# Nanobody design against a bacterial Rieske domain-containing protein

Target, a bacterial Rieske domain-containing protein: MIVPLCSKEDFTENSMLEIVHDGHSYLVAKVEDEFFVVDNMCSHEDSELILGCLKDKTIKCSLHGSYFDLETGEALNEPADEPIKAYKTFMKDNNICIEL

Starting nanobody, numbered sequentially along the chain: QVQLVESGGGVVQTGDSLMLSCTVSGHTSDITRMGWFRQTPRKQREFVAAIYIEFNVLIYGNSVKGRFTVSRDNAKNMVYLRMNSLKPEDTAVYFCAVLVGDDVIGISVDKYDYWGQGTQVTVSS

Folding the sequences together gives this model.
């Protein structure tokens, strides 16, 4: 099932939006001209990634400072040691979509 | 062709909850997104929340995240904004808006086609 989450026009330069679909919270991030979708929950603790900061193609969790790779979901430093789910993104017209 | 009427505004205290309603009438079959904006004096309208109807995708502005919930009643052509844990900073005129057609643009004021007249929400200290 292909779900359009938001328009690419909803973003400024390097920015993030939280999108809720079917009770699940997603982080949609724009870095330069690329878009990434990951789960909005840090794997280490119950902290929402939307509250963190983008740095290049990574997202920093606000609570403990772990970074995750936005393309792969990989945890890049402690204390997080498990990845977050990263979703394959694709464009349909101006919409950023994921397949669920 | 589309008419929007907001209701439910009023004066409440910090920490209170309030629910706004928007009745949407007229030619509603092509509406793709329904949402809420707010405006304080001397500022541009700020995005609050919206629903993309086809997939029930919800978008929230950062200033209201975790406190506000947007929902709709498809059978009655109504959209709701439940506002919890209200703060004085939430004091504003709240507007309902709808987007018609295939364009999936959720947060830009300039993209919404039809607007209500607004309802005042005032949150006292």
């Amino acid at each position: 099932m292909i779900v359009p989450l938001c328009s690419k026009e909803d973003f400024t330069e390097n920015s993030m939006l939280e999108i809720v679909h079917d009770g699940h919270s997603y982080l949609v991030a724009k870095v330069e001209d690329e878009f990434f979708v990951v789960d909005n929950m840090c794997s280490h603790e119950d902290s929402e990634l939307i509250l963190g900061c983008l740095k290049d193609k990574t997202i920093k969790c606000s609570l403990h400072g772990s970074y995750f790779d936005l393309e792969t979901g990989e945890a890049l430093n402690e204390p997080a040691d498990e990845p977050i789910k990263a979703y394959k993104t694709f464009m349909k017209d101006n919409n950023i979509c994921i397949e669920l | 062709q589309v008419q929007l009427v907001e209701s439910g505004g009023g004066v409440v205290q910090t920490g209170d909850s309030l629910m706004l309603s928007c009745t949407v009438s007229g030619h509603t079959s092509d509406i793709t997104r329904m949402g809420w904006f707010r405006q304080t004096p001397r500022k541009q309208r700020e995005f609050v929340a919206a629903i993309y109807i086809e997939f029930n995708v919800l978008i929230y502005g950062n200033s209201v995240k975790g406190r506000f919930t947007v929902s709709r009643d498809n059978a009655k052509n109504m959209v709701y904004l439940r506002m919890n844990s209200l703060k004085p900073e939430d004091t504003a005129v709240y507007f309902c808006a709808v987007l018609v057609g295939d364009d999936v643009i959720g947060i830009s004021v300039d993209k919404y086609d039809y607007w209500g007249q607004g309802t005042q929400v005032t949150v006292s200290s």

All structures and outcomes are computed rather than measured, with each effect judged by comparing modelled interfaces.

## 1. V57A+G106S

The binder's V57, in CDR2, rests against target L5 and H21, while G106, in CDR3, grazes target D10. This mutant is predicted to be severely damaging, so the starting design remains the running best. No reliable binding mode emerges. Alanine may be too small to cover L5 and H21, though the edits are not tested separately.

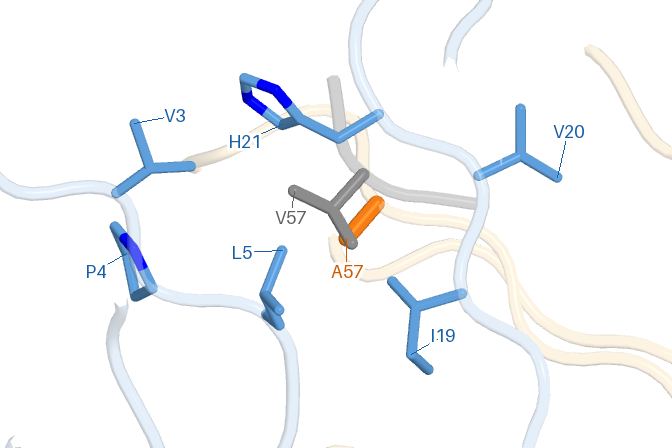
V57A near target L5 and H21, with the old side chain gray, the new one orange and target residues blue. Dashes in these pictures mark polar contacts in a single prediction; the text counts only contacts that most of the models share.

## 2. Y52P+V104T

Y52 in CDR2 lies against target P4, and V104 in CDR3 brushes target S7 and N95. A large drop in affinity is expected, and the model cannot place the binder with confidence. Proline removes an aromatic surface and constrains the backbone, making it the likelier cause.

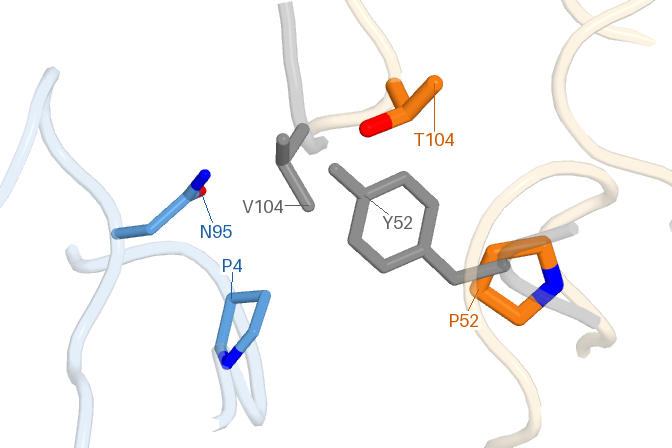
Y52P and V104T with target P4 and N95.

## 3. F55Y+N56D+G106L

F55 in CDR2 touches target M1 and P4 and makes a backbone hydrogen bond to H21. Its neighbour N56 skims target V20 and H21, and G106 sits at the edge of target D10. The combination is predicted to be damaging and is dropped. The modelled complex is too uncertain to show why, although leucine seems a poor partner for an aspartate.

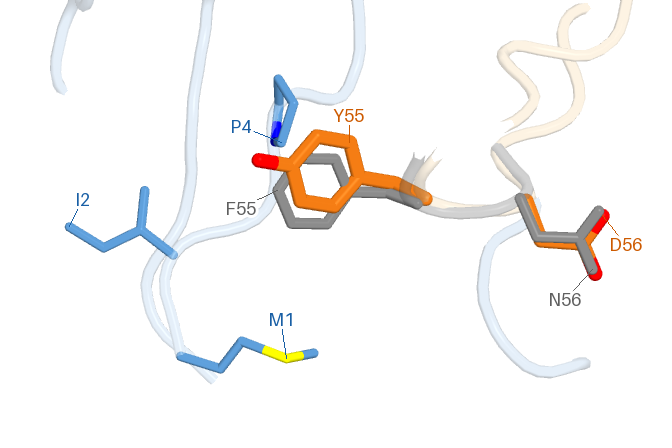
F55Y and N56D with target M1, I2 and P4.

## 4. V104D+G106S+I107V

In CDR3, V104 and G106 lightly touch target S7, N95 and D10, while I107 meets D10 through packing and a backbone hydrogen bond. These edits are expected to enhance affinity, and the mutant becomes the running best.

D104 now hydrogen-bonds to target S7 and S106 to target D10, while V107 preserves the isoleucine's contacts. Binder F55 also reaches target V3, and binder D103 gains a backbone hydrogen bond to target N95. Polar side chains probably suit this polar patch, even though D104 lies near the like charge of target E9.

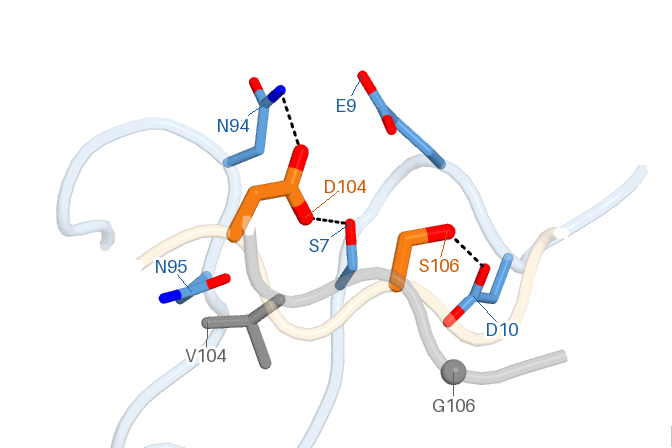
V104D and G106S with target S7, E9, D10 and N95.

## 5. F55Y+S108K

F55 now covers target V3 and P4, and S108 in CDR3 only grazes target D10. The pair is predicted to be tolerated, leaving the running best unchanged. K108 lies along target E9 and hydrogen-bonds to its backbone. Y55 keeps P4 and the bond to H21 but loses V3, so a gain and a loss may cancel.

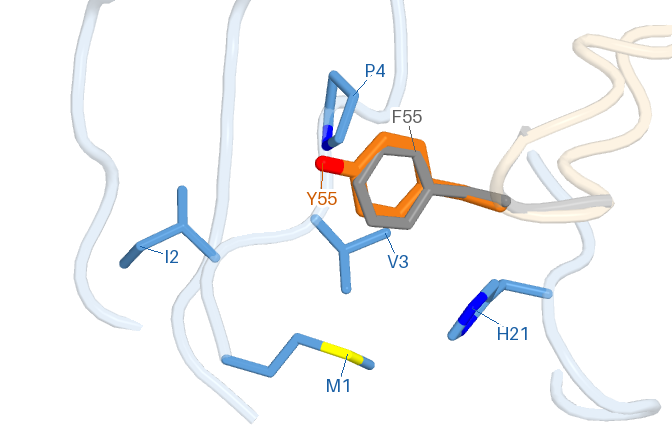
F55Y with target V3, P4 and H21.

## 6. I31V+F55Y+N56D

I31 in CDR1 has no consistent target contact, while F55 and N56 adjoin target H21. Expected affinity is about the same, and the edits are not kept. V31 and D56 add nothing, and Y55 trades target V3 for M1. The similar aromatic ring likely preserves the fit against P4.

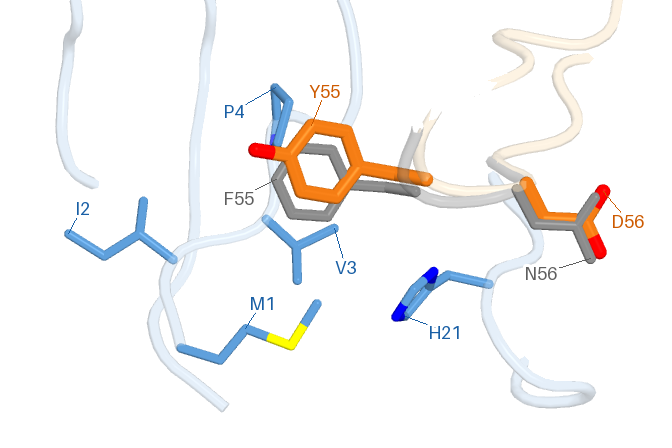
F55Y and N56D with target M1, V3, P4 and H21.

## 7. Y52K+D103T

Y52 leans on target P4, and D103 makes a backbone hydrogen bond to target N95. Replacing both is expected to reduce affinity, so the running best stands.

K52 only skims target P4, L5, C6 and N95, and T103 loses steady contact. Binder F55, V57 and I105 also lose packing, despite gains at Y60 and S106. A flexible, charged lysine is probably a poor substitute for a ring against proline.

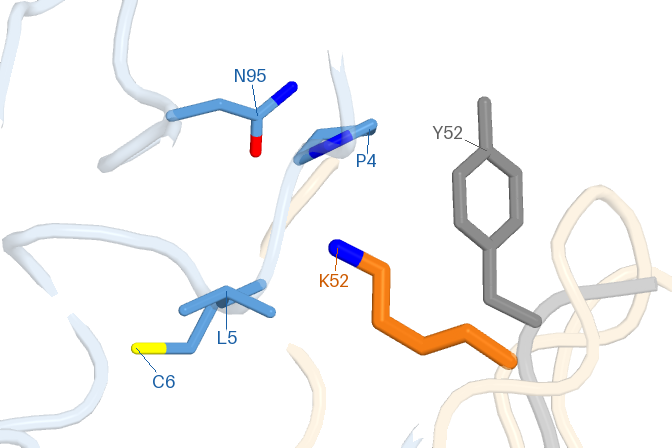
Y52K with target P4, L5, C6 and N95.

## 8. F55S+D103H

F55 covers target V3 and P4, and D103 bonds to target N95. The prediction is that this mutant is highly damaging, with no dependable placement of the binder. Serine would leave that nonpolar surface uncovered, whereas tyrosine retains a ring, but H103 may share the blame.

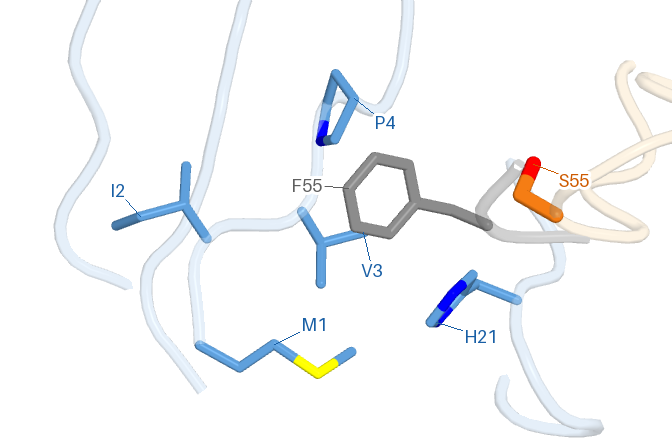
F55S with target V3, P4 and H21.

## 9. L99A+S108K

L99 in CDR3 makes no lasting target contact, and S108 is just within reach of target D10. This pair is predicted to be advantageous and joins the running best.

K108 again lies along target E9 and bonds to its backbone, while binder K111 loses its salt bridge to E9. A long, positive side chain plausibly suits this acidic spot. However, S108K gives no net gain alongside F55Y in mutant 5, and A99 might act indirectly on loop shape, so neither edit earns sole credit.

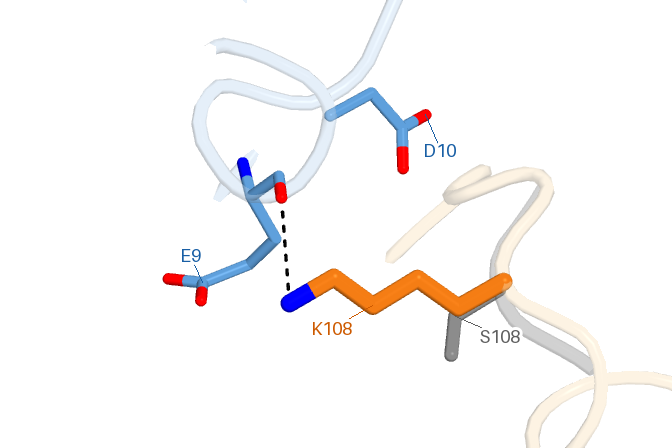
S108K with target E9 and D10.

## 10. I59Y+D104Q+S106Y

I59 in CDR2 contacts target I19. D104 now hydrogen-bonds to target S7 and N94, and S106 to target D10. Together these edits are expected to reduce affinity, and they are discarded.

Y59 extends to target L17, and Q104 and Y106 reach the target backbone around P4 and L5, with packing against C6. Their links to S7 and D10 now use backbone atoms, and binder framework residue K65 loses target I50 and L51. The larger side chains may shift the binder enough to outweigh their new contacts.

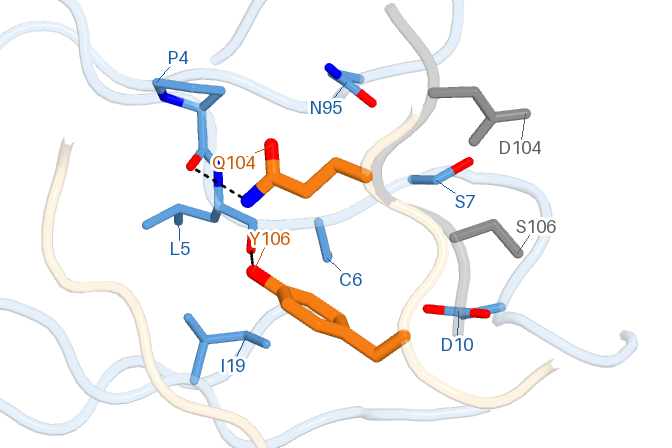
D104Q and S106Y with target P4, L5, C6, S7 and D10.

## 11. N56G+I105V+D110E

N56 skims target V20, H21 and D22. In CDR3, I105 nestles against target P4, C6 and N95, while D110 has no steady partner. The mutant is predicted to be damaging and is not kept.

V105 retains those contacts and adds target S7, while G56 and E110 gain none. Binder K111 regains its salt bridge to target E9, but D104 loses its hydrogen bonds to target S7 and N94, and K65 its bond to I50. Those losses may explain the decline, though the responsible edit is unclear.

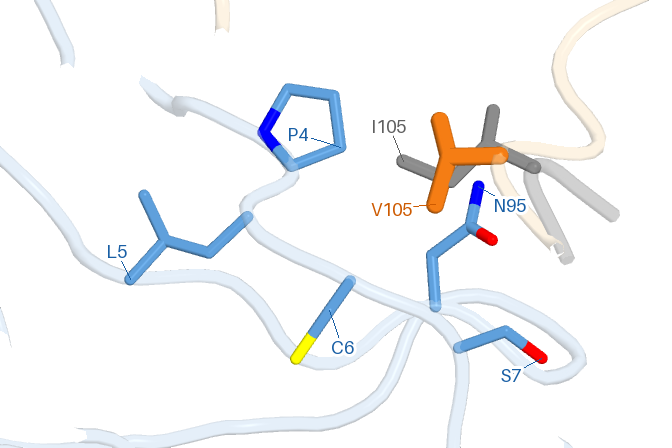
I105V with target P4, C6, S7 and N95.

## 12. I59L+D102N+S106F

I59 rests against target I19, D102 in CDR3 makes a backbone hydrogen bond to target N95, and S106 bonds to target D10. Affinity is expected to fall sharply, and no trustworthy complex is obtained. Phenylalanine cannot replace the serine's side-chain hydrogen bond, which makes it a plausible cause, though the other edits could contribute.

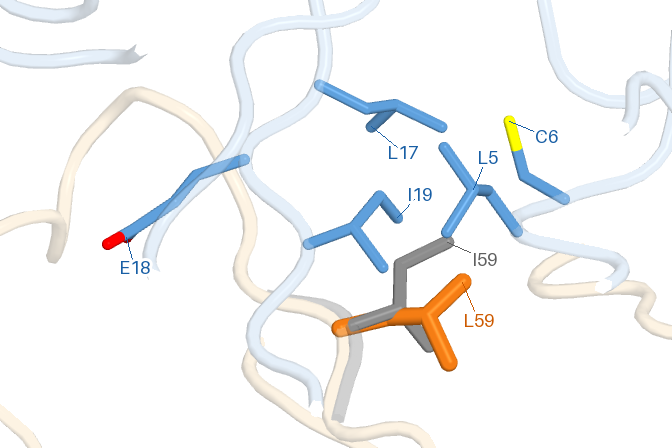
I59L with target L17, E18 and I19.

## 13. F55Y+V107I

F55 covers target V3 and P4, and V107 makes a backbone hydrogen bond to target D10. This pair is predicted to be damaging, so the running best holds. Y55 swaps V3 for M1, restored I107 adds packing against D10, and binder Y60 reaches target V20. These contacts do not explain the result, but F55Y's presence in tolerated mutants casts some suspicion on isoleucine.

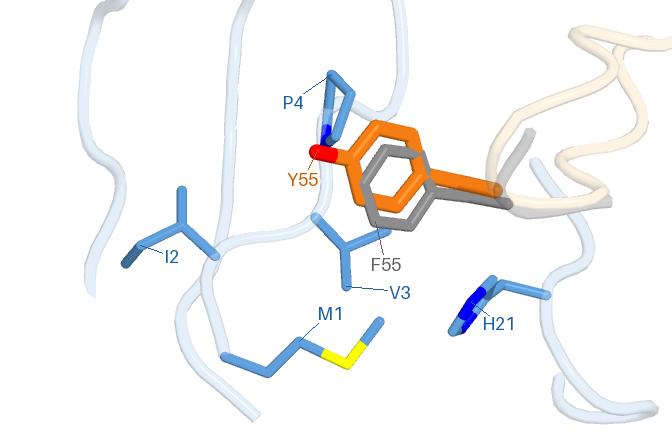
F55Y with target M1, V3, P4 and H21.

## 14. F55Y+G101N

F55 sits over target V3 and P4, whereas G101 in CDR3 has no stable target contact. The edits are expected to enhance affinity, and both enter the running best.

This time Y55 keeps all of the phenylalanine's contacts, and N101 makes none. Binder K65 gives up target L51 and its hydrogen bond to I50, but forms salt bridges with target E18 and E48. That charge pairing may underlie the gain, although how either edit brings it about is not evident.

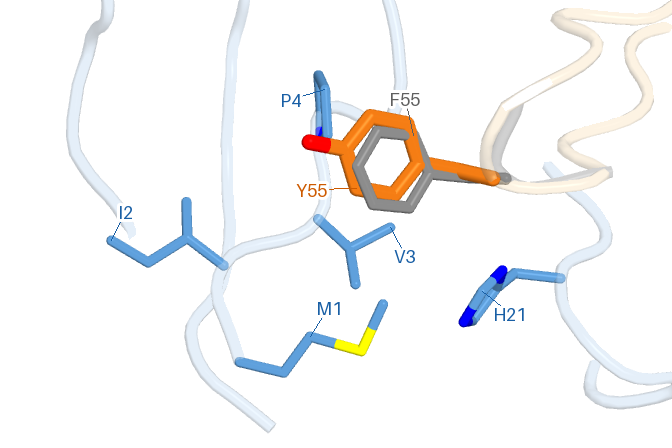
F55Y with target V3, P4 and H21.

## 15. M34I+N56D+D102S

M34 in CDR1 does not engage the target, N56 brushes target V20 to D22, and D102 bonds to target N95. Predicted to be damaging, the combination is set aside.

I34 and D56 add no contacts, and S102 loses N95. Binder Y60 and N62 gain hydrogen bonds to the target backbone at E18 and M16, but K65 loses its salt bridges, which may matter more.

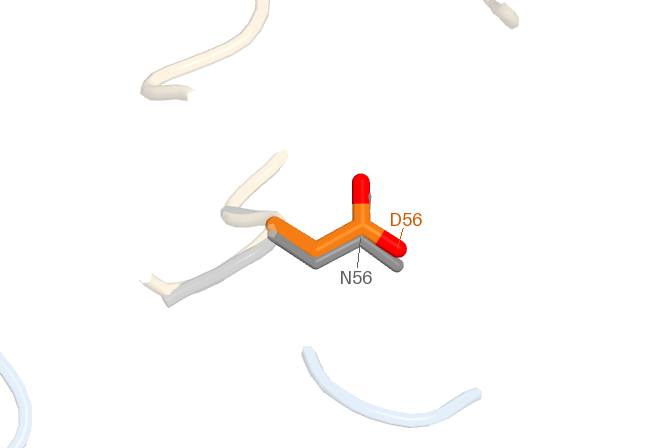
N56D, with no target residue close enough to be drawn.

## 16. N56D+D110E

N56 lies at the fringe of target V20 to D22, and D110 has no regular partner. The pair is expected to reduce affinity and is not adopted.

Neither new side chain gains a contact. Binder K65 loses its salt bridge to target E18, D104 comes near the like charge of target E9, and the backbone bond to target N95 passes from D102 to D103. Less favorable charge pairing is a possible reason. D56 might be repelled by target D22, but it is part of a tolerated combination in mutant 6.

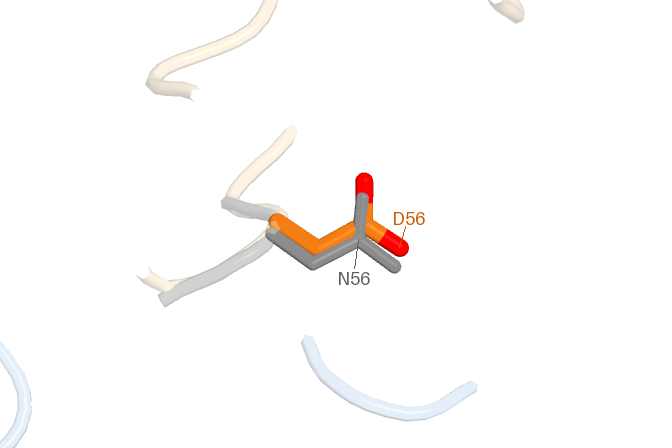
N56D, with no target residue near enough to appear.

## The final design

The overall best is mutant 14, which carries F55Y+L99A+G101N+V104D+G106S+I107V+S108K. Its modelled interface is confident, and it is expected to have much higher affinity than the starting design.

Final sequence: QVQLVESGGGVVQTGDSLMLSCTVSGHTSDITRMGWFRQTPRKQREFVAAIYIEYNVLIYGNSVKGRFTVSRDNAKNMVYLRMNSLKPEDTAVYFCAVAVNDDDISVKVDKYDYWGQGTQVTVSS

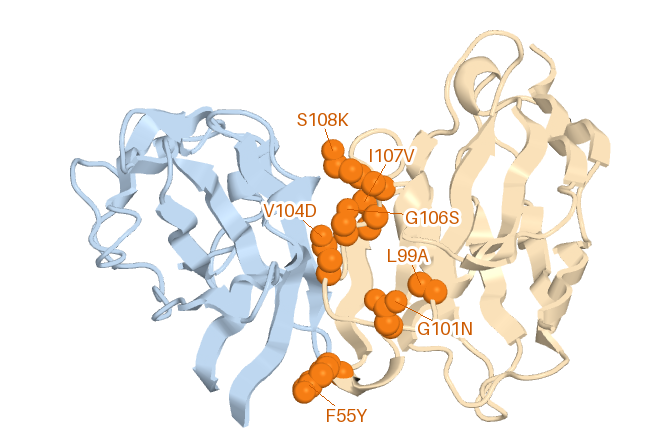
The whole final complex, with the target pale blue, the binder pale orange and side chains that differ from the start as orange spheres.

## What this target wants from a binder

The predictions favor nonpolar coverage of the target's strands by CDR2. That means aromatic rings at binder positions 52 and 55 around target P4, V57 against L5 and H21, and I59 against I19. Binder L58 pairs its backbone with target V20, and I105 from CDR3 covers P4 and C6.

Along the target's polar edge, they favor compact hydrogen-bonding side chains: binder D104 for S7 and N94, and S106 for D10. Backbone bonds from D102 and I105 to target N95, and from V107 to D10, support these. Lysines suit the acidic surroundings, with binder K108 beside E9 and K65 bridging E18 and E48.

The predictions argue against losing the ring at binder position 52 or 55, shrinking V57, placing bulky residues at 106, or disturbing K65's salt bridges. N56D and D110E show no benefit. Because every mutant combines edits, these position-level preferences remain inferences.